Nanobody substitutions against an alpha-D-phosphohexomutase C-terminal domain-containing protein

An alanine-rich helix offers a binder little to hold beyond small methyl groups and backbone atoms. That was the problem posed by this site on a bacterial alpha-D-phosphohexomutase C-terminal domain-containing protein, where such a helix lay beside aromatic and charged side chains. All structures and binding changes described here were computed from modelled interfaces, not measured.

Target sequence: MLNYSLFPSSGEINSKLDHPKAAIDRVFLAYEAAAENIDYTDGISMEFADWRFNLRSSNTEPVVRLNVESRGDEALMQEKITAILALLRG

Starting nanobody: QLQLVESGGGLVQAGGSMRLSCAASGTIDDYRFGWHRQAPGKQRELVAKIMGALPKIDDSVKGRFTISRDNTKNTVYLQMNSLKVEDTAVYYCAAVDLQLEAIEYWGQGTQVTVSS

Predicted structure:
């Protein structure tokens, strides 16, 4: 486990989407091949060399929650946030 | 811009073998690759990837499938042995951009049909 408490973290970014499962599937398909590790304990978490993300859906609302963290690189974090949000909106 | 074209699919009897090829329109040196498949009514799933020198194979096909690449021919391969009816699917080659850390290009797919 890597702790990036001194490094940029997005916090929870909520997106209200018509089709949460399909949106999460789009992100999963795009990033799965490049991920160094994938964990399913809390939605889907994917780890990469210098960053990671977590995606979760609500059981009761059409909302997807995104968290992105990077290893000391705010520009990288913002880049990945933008890319993942674009895929979620499909 | 990289184009990927899969070939080598077709009809094969259960227990047989088949090799899929993914020909790229340019150099593949700066890309990593995955092979995905999609059976009718199912989601597309990763079956094998090659990251650096180390292949990783999905548990469902471990021991039966092998991924490799030949940078001199700009080609990626999927060797499929001991084929089962449940391996029937369209197989897609995917190129992973090192900066994006995500799939940037997909091939059009090649059909593999395994008959009993």
């Amino acid at each position: 486990m890597l702790n990036y408490s001194l490094f940029p973290s997005s916090g929870e970014i909520n997106s209200k989407l018509d089709h949460p499962k399909a949106a999460i599937d789009r992100v999963f398909l795009a990033y799965e091949a490049a991920a160094e590790n994938i964990d399913y304990t809390d939605g889907i978490s994917m780890e990469f060399a210098d960053w990671r993300f977590n995606l979760r859906s609500s059981n009761t609302e059409p909302v997807v929650r995104l968290n992105v963290e990077s290893r000391g690189d705010e520009a990288l974090m913002q880049e990945k946030i933008t890319a993942i949000l674009a895929l979620l909106r499909g | 811009q990289l184009q990927l074209v899969e070939s080598g699919g077709g009809l094969v009897q259960a227990g047989g073998s088949m090799r899929l090829s993914c020909a790229a329109s340019g150099t593949i040196d700066d890309y990593r690759f995955g092979w995905h498949r999609q059976a009718p009514g199912k989601q597309r799933e990763l079956v094998a990837k090659i990251m650096g020198a180390l292949p990783k194979i999905d548990d469902s096909v471990k021991g039966r499938f092998t991924i490799s690449r030949d940078n001199t021919k700009n080609t990626v391969y999927l060797q499929m042995n001991s084929l089962k009816v449940e391996d029937t699917a369209v197989y897609y080659c995917a190129a992973v951009d090192l900066q994006l850390e995500a799939i940037e290009y997909w091939g059009q797919g090649t059909q593999v049909t395994v008959s009993s």

Numbering is sequential along each chain, with no antibody scheme applied. At the start, the binder's framework residues Gln43, Arg44, Leu46 and Trp106 lay along the target helix from Asp25 to Ala33. CDR2 met the end of that helix, and CDR3 reached from it to target Phe48, Trp51 and Lys80. Each candidate was made from the working design, meaning the best so far, and compared with it.

Introducing p.Ala102Val into the binder decreased its predicted affinity. In CDR3, Ala102 had rested against target Tyr31, and with valine no reliable complex emerged. The branched side chain may have been too bulky for a space that suited a methyl group.

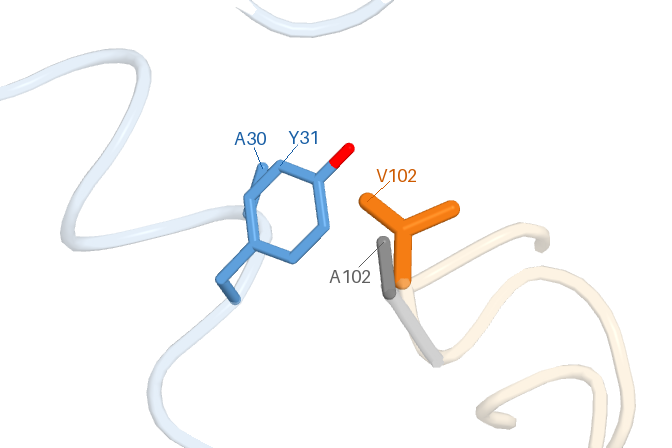
The p.Ala102Val substitution beside target Ala30 and Tyr31, with the old side chain gray, the new one orange and target residues blue. Only one of the repeated predictions is pictured each time, with dashes for its possible hydrogen bonds; only those that persist from model to model count as bonds in the text.

The candidate combining p.Val96Leu and p.Glu104Ala improved predicted binding. In CDR3, Val96 had touched target Ala34, whereas the longer leucine covered both Ala33 and Ala34. Binder position 104 made no lasting contact in either form, and binder Lys49 lost its hydrogen bond to the backbone of target Ala35. Wider nonpolar coverage of the alanines was a plausible explanation, although neither substitution was tested alone. Both entered the working design.

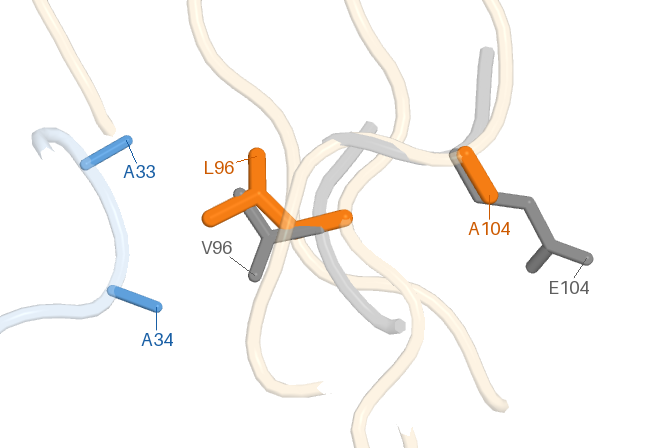
The p.Val96Leu and p.Glu104Ala substitutions with target Ala33 and Ala34.

With the working design as the baseline, p.Ala102Pro sharply lowered modelled affinity. Alanine's contact with target Tyr31 gave way to a complex that could not be placed with confidence. Proline removes a backbone NH and restricts the chain, which may have distorted a loop whose neighboring residues bonded to the target.

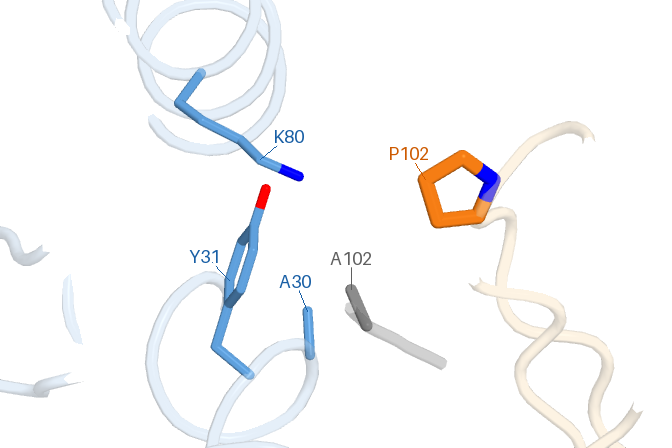
The p.Ala102Pro variant laid onto the earlier pose, near target Ala30, Tyr31 and Lys80.

Once p.Leu96Phe was made, the binder was expected to grip the target far more loosely. Leucine had fitted against target Ala33 and Ala34, but phenylalanine yielded no dependable arrangement. Both are hydrophobic, so the size and rigidity of the ring were the likelier difficulty.

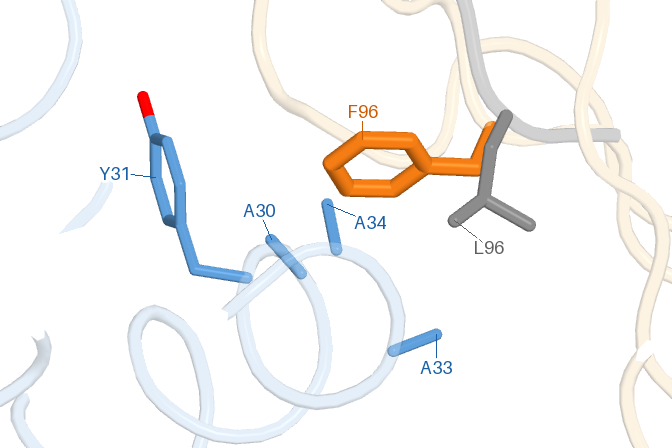
The p.Leu96Phe variant laid onto the earlier pose, near target Ala30, Tyr31, Ala33 and Ala34.

Bearing p.Glu101Asp, the binder was predicted to bind with about the same strength. This CDR3 glutamate had lain against target Phe48, hydrogen-bonded to Trp51 and formed a salt bridge with Lys80. The shorter aspartate kept the Phe48 and Trp51 interactions but lost the salt bridge, suggesting that the ion pair was dispensable while a carboxylate still reached the tryptophan. The working design retained glutamate.

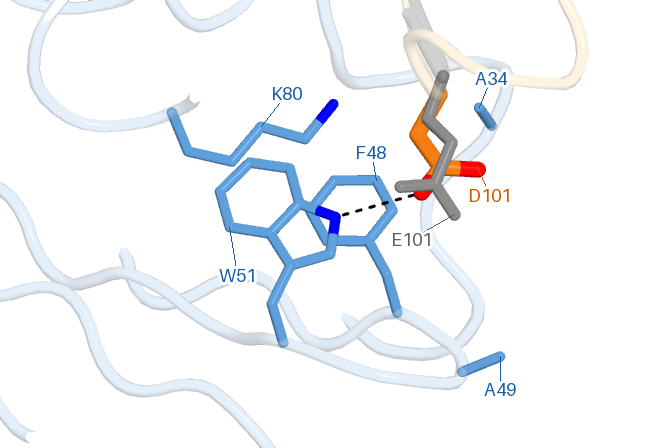
The p.Glu101Asp substitution with target Phe48, Trp51 and Lys80.

The model suggested that p.Lys49Tyr with p.Leu100Gln greatly hindered recognition of the target. In CDR2, Lys49 had touched target Ala33 and bonded to its backbone, while the backbone of CDR3 Leu100 had bonded to target Lys80. The candidate had no well-defined placement. A ring might have crowded the helix, but the loss could not be assigned to either substitution.

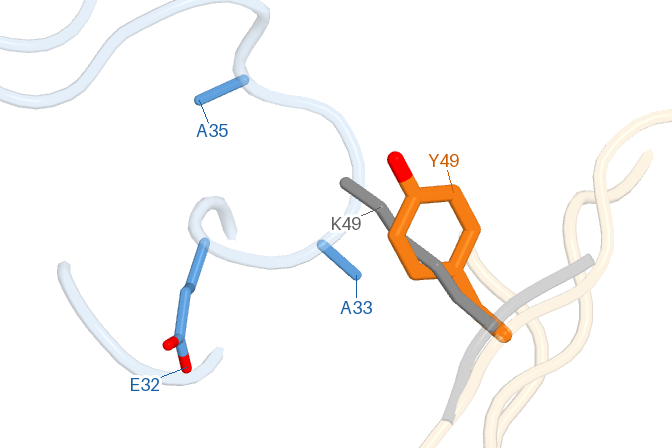
The p.Lys49Tyr substitution laid onto the earlier pose, near target Glu32, Ala33 and Ala35.

Introducing p.Lys49Phe and p.Gln99Trp greatly decreased computed affinity. Phenylalanine could not supply lysine's hydrogen bond to target Ala33, and tryptophan added bulk where the backbone of CDR3 Gln99 had bonded to target Lys80. No trustworthy complex resulted. An aromatic residue at binder position 49 was again suspect, though again it had not been tested alone.

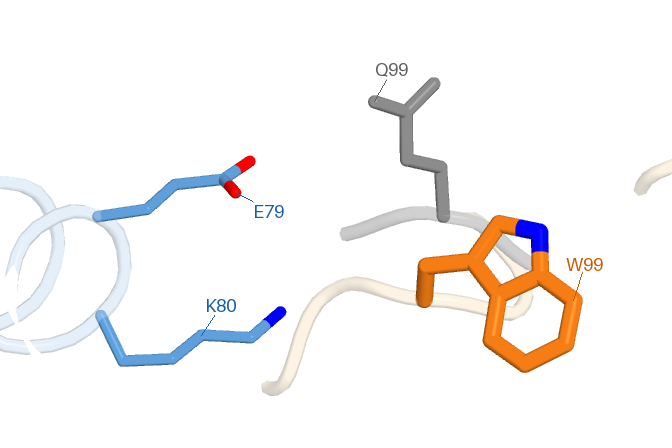
The p.Gln99Trp substitution laid onto the earlier pose, near target Glu79 and Lys80.

Relative to the working design, p.Glu101Leu severely reduced predicted binding. Leucine could in principle lie against target Phe48, but it could neither accept a hydrogen bond from Trp51 nor pair with Lys80. The binding geometry became uncertain, and this partly aromatic patch appeared to need a polar partner.

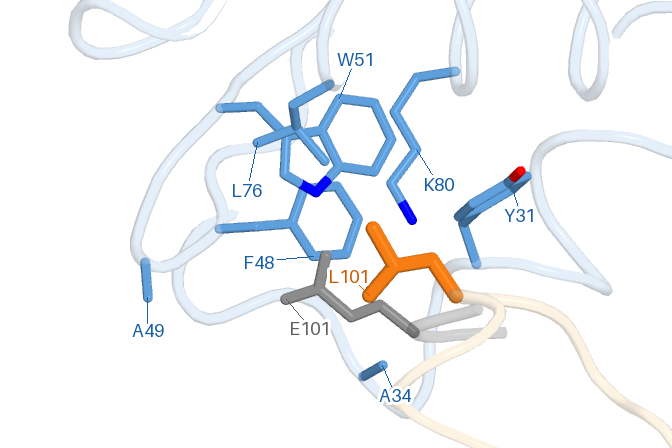
The p.Glu101Leu variant laid onto the earlier pose, near target Phe48, Trp51 and Lys80.

Against the same baseline, p.Glu101Pro lowered modelled affinity by a wide margin. It removed the carboxylate that had engaged target Trp51 and Lys80 and also constrained the CDR3 backbone. Either effect could have been responsible, and there was no reliable structure to distinguish them.

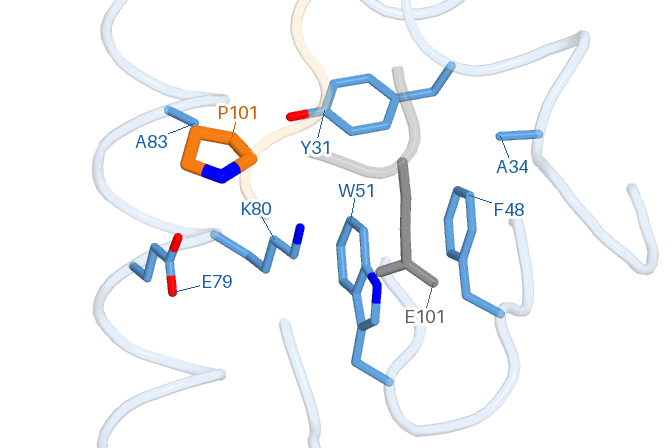
The p.Glu101Pro variant laid onto the earlier pose, near target Phe48, Trp51 and Lys80.

With p.Ala102Gly in place, the binder's predicted grip was much looser. Glycine removed the methyl group that had met target Tyr31, and the binder found no settled position. Lost packing and greater loop flexibility were both plausible causes. Together with valine and proline, this pointed to a narrow preference for alanine's size and backbone behavior.

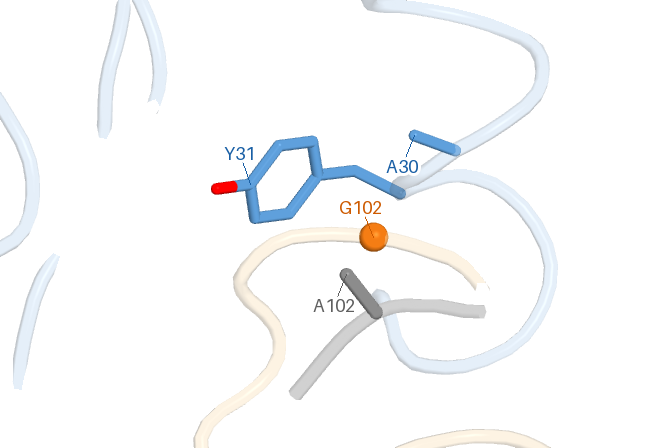
The p.Ala102Gly variant laid onto the earlier pose, near target Ala30 and Tyr31.

Bearing p.Glu101Met and p.Ala102Ser, the binder was computed to bind much less strongly. Methionine lacked the carboxylate that had served target Trp51 and Lys80, while serine put a hydroxyl where a methyl had met target Tyr31. The complex was poorly defined, and either change in polarity could have contributed.

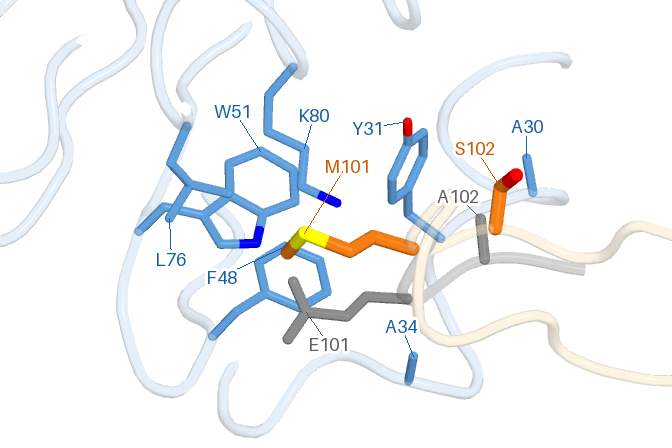
The p.Glu101Met and p.Ala102Ser variant laid onto the earlier pose, near target Tyr31, Phe48, Trp51 and Lys80.

The model indicated that p.Glu101Tyr strongly hindered recognition. Glutamate's contacts with target Phe48, Trp51 and Lys80 were replaced by no credible arrangement. Tyrosine can form hydrogen bonds, but its neutral hydroxyl at the end of a large ring was probably a poor stand-in for a compact carboxylate.

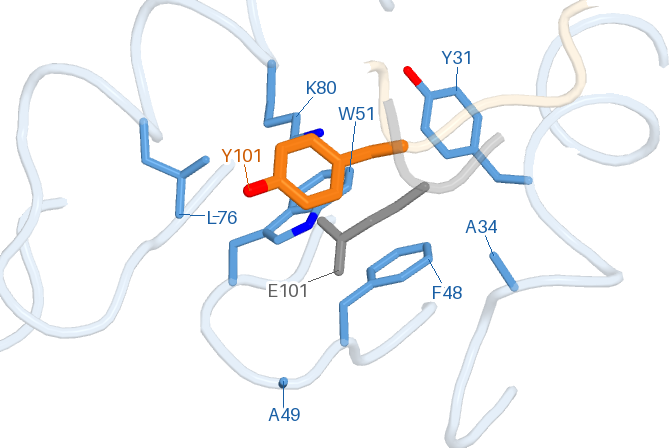
The p.Glu101Tyr variant laid onto the earlier pose, near target Phe48, Trp51 and Lys80.

Introducing p.Ile103Leu greatly decreased predicted affinity. In CDR3, Ile103 had made a backbone-to-backbone hydrogen bond with target Ala30, and the leucine candidate could not be positioned reliably. Leucine has the same backbone atoms, so that contact alone did not explain the loss.

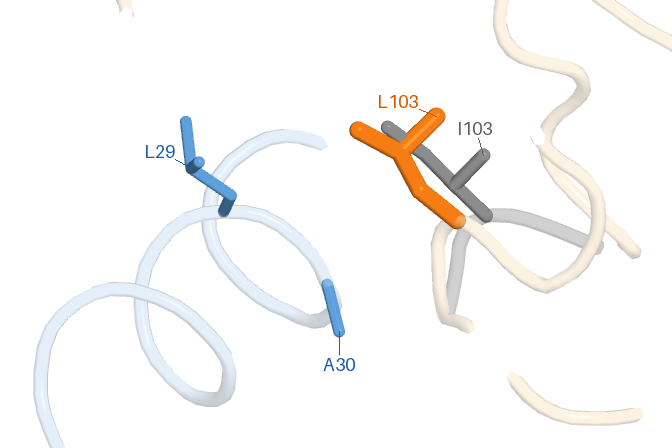
The p.Ile103Leu substitution with target Leu29 and Ala30.

The candidate pairing p.Leu96Thr with p.Glu101Leu reduced modelled binding steeply. Threonine offered less nonpolar surface to target Ala33 and Ala34, and leucine gave up the polar bonds to target Trp51 and Lys80. No dependable complex emerged. Because p.Glu101Leu had been very unfavorable alone, this said little about threonine.

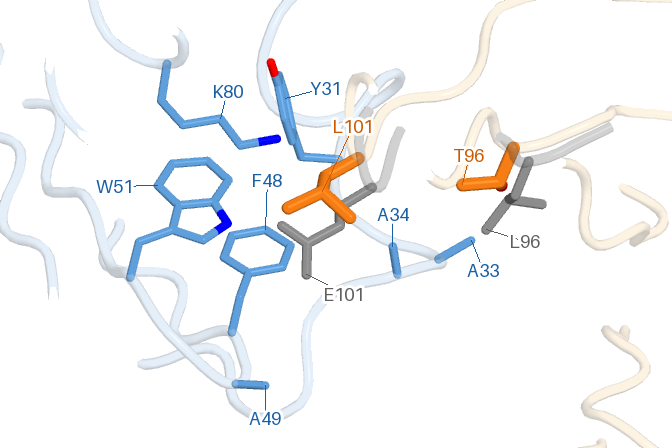
The p.Leu96Thr and p.Glu101Leu variant laid onto the earlier pose, near target Ala33, Ala34, Trp51 and Lys80.

Compared with the working design, p.Leu54Thr raised predicted affinity. Neither leucine nor threonine at this CDR2 position made a persistent contact with the target, so the contacts did not explain the gain. A smaller, more polar residue may have suited the loop itself. The substitution was carried forward.

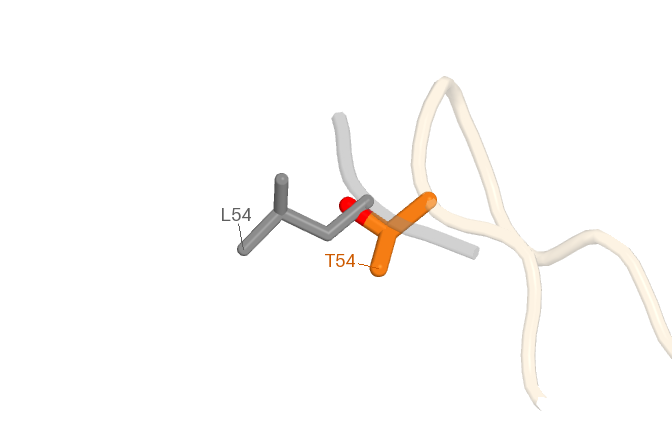
The p.Leu54Thr substitution, with no target residue close enough to be drawn.

Once p.Ile103Leu was made in this updated working design, the binder was expected to hold the target far more loosely. This time the complex was interpretable: leucine kept the backbone bond to target Ala30 and added a contact with Ala33. Those contacts did not account for the loss. Isoleucine's branching next to the backbone may have helped shape CDR3.

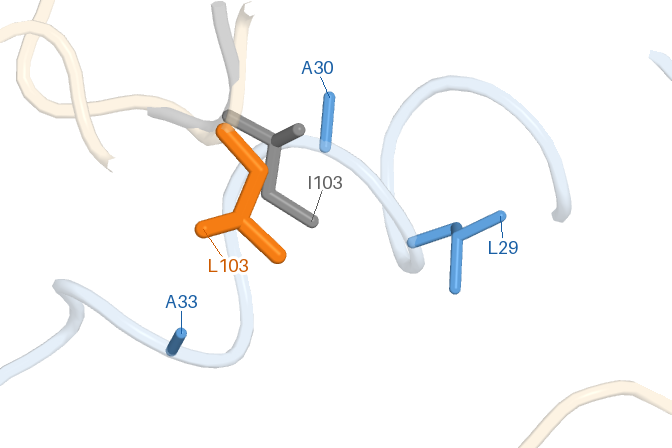
The p.Ile103Leu substitution with target Leu29, Ala30 and Ala33.

Bearing p.Lys49Met, the binder was predicted to bind more strongly. Methionine kept lysine's contact with target Ala33 but gave up the hydrogen bond to its backbone. Binder Lys56 now supplied such a bond and also touched Ala33, while binder Met51 gained a contact with target Ala34. A flexible, uncharged chain probably suited the alanine surface and let the rest of CDR2 settle against it. Met49 joined the working design.

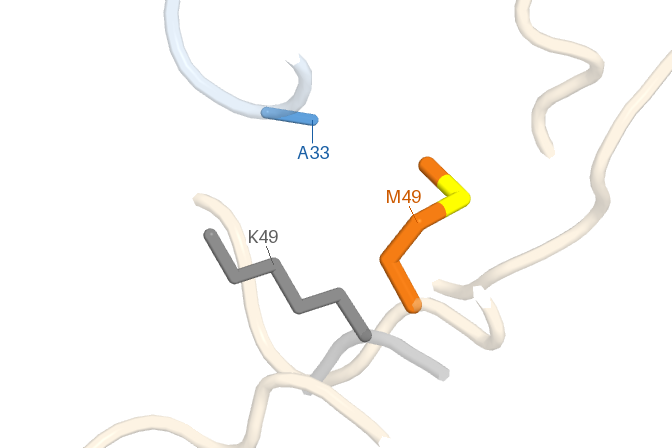
The p.Lys49Met substitution with target Ala33.

On this background, the model suggested that p.Leu96Thr with p.Glu101Leu severely hindered recognition. The side chains that had covered target Ala33 and Ala34 and engaged Phe48, Trp51 and Lys80 were replaced, and the placement was again uncertain. The new CDR2 contacts apparently could not compensate.

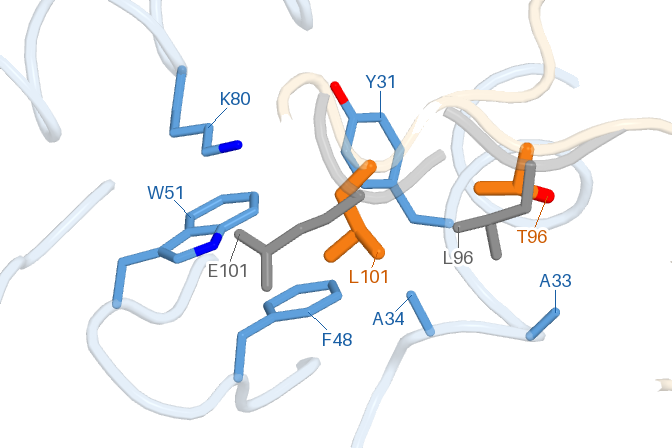
The p.Leu96Thr and p.Glu101Leu variant laid onto the earlier pose, near target Ala33, Ala34, Phe48 and Trp51.

Introducing p.Leu100Tyr decreased computed affinity. Tyrosine preserved the backbone hydrogen bond to target Lys80 and added a contact with Glu79. However, binder Gln99 lost its backbone bond to target Lys80, and binder Met51 lost contact with target Ala34. Accommodating the ring may have shifted the binder at a cost greater than the local gain, and leucine was retained.

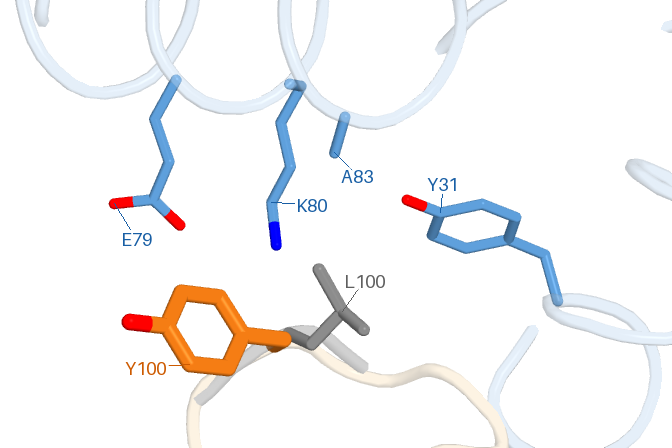
The p.Leu100Tyr substitution with target Tyr31, Glu79, Lys80 and Ala83.

The best design overall carried p.Lys49Met, p.Leu54Thr, p.Val96Leu and p.Glu104Ala. It was predicted to bind far better than the starting nanobody, through a confidently modelled interface.

Final nanobody: QLQLVESGGGLVQAGGSMRLSCAASGTIDDYRFGWHRQAPGKQRELVAMIMGATPKIDDSVKGRFTISRDNTKNTVYLQMNSLKVEDTAVYYCAALDLQLEAIAYWGQGTQVTVSS

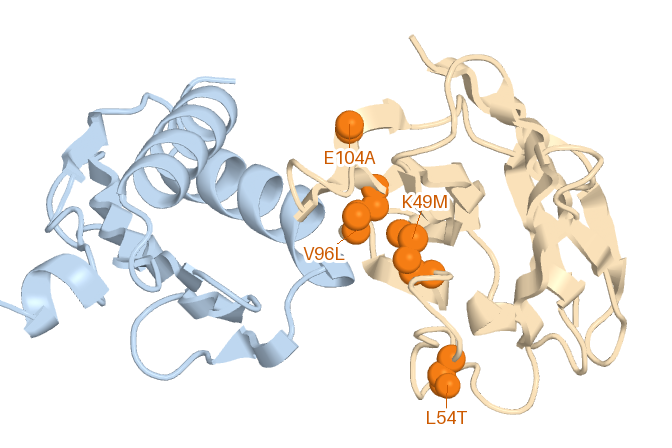
The whole final complex, with the target pale blue, the binder pale orange and side chains that differ from the start shown as orange spheres.

The predictions favored a binder that covered the target's alanines with nonaromatic, nonpolar side chains and hydrogen-bonded to the nearby backbone. Binder Met49, Met51 and Leu96 covered target Ala33 and Ala34, while binder Lys56 bonded to the backbone of target Ala33 and Ala35. The framework contacts along the helix persisted, though those residues were never varied. Binder Thr54 was favored without a direct contact, and the separate value of Ala104 remained unknown.

In CDR3, the predictions favored a carboxylate at position 101, either glutamate or aspartate, facing target Phe48 and Trp51. They also favored alanine at 102 against target Tyr31, isoleucine at 103 beside target Ala30, and an undisturbed backbone at 99 and 100 for bonding to target Lys80. They argued against removing the acid at 101, replacing Ala102, using leucine at 103, or placing aromatic rings at 96 or 100. Rings at binder positions 49 and 99 also looked unpromising, although that evidence came only from paired substitutions.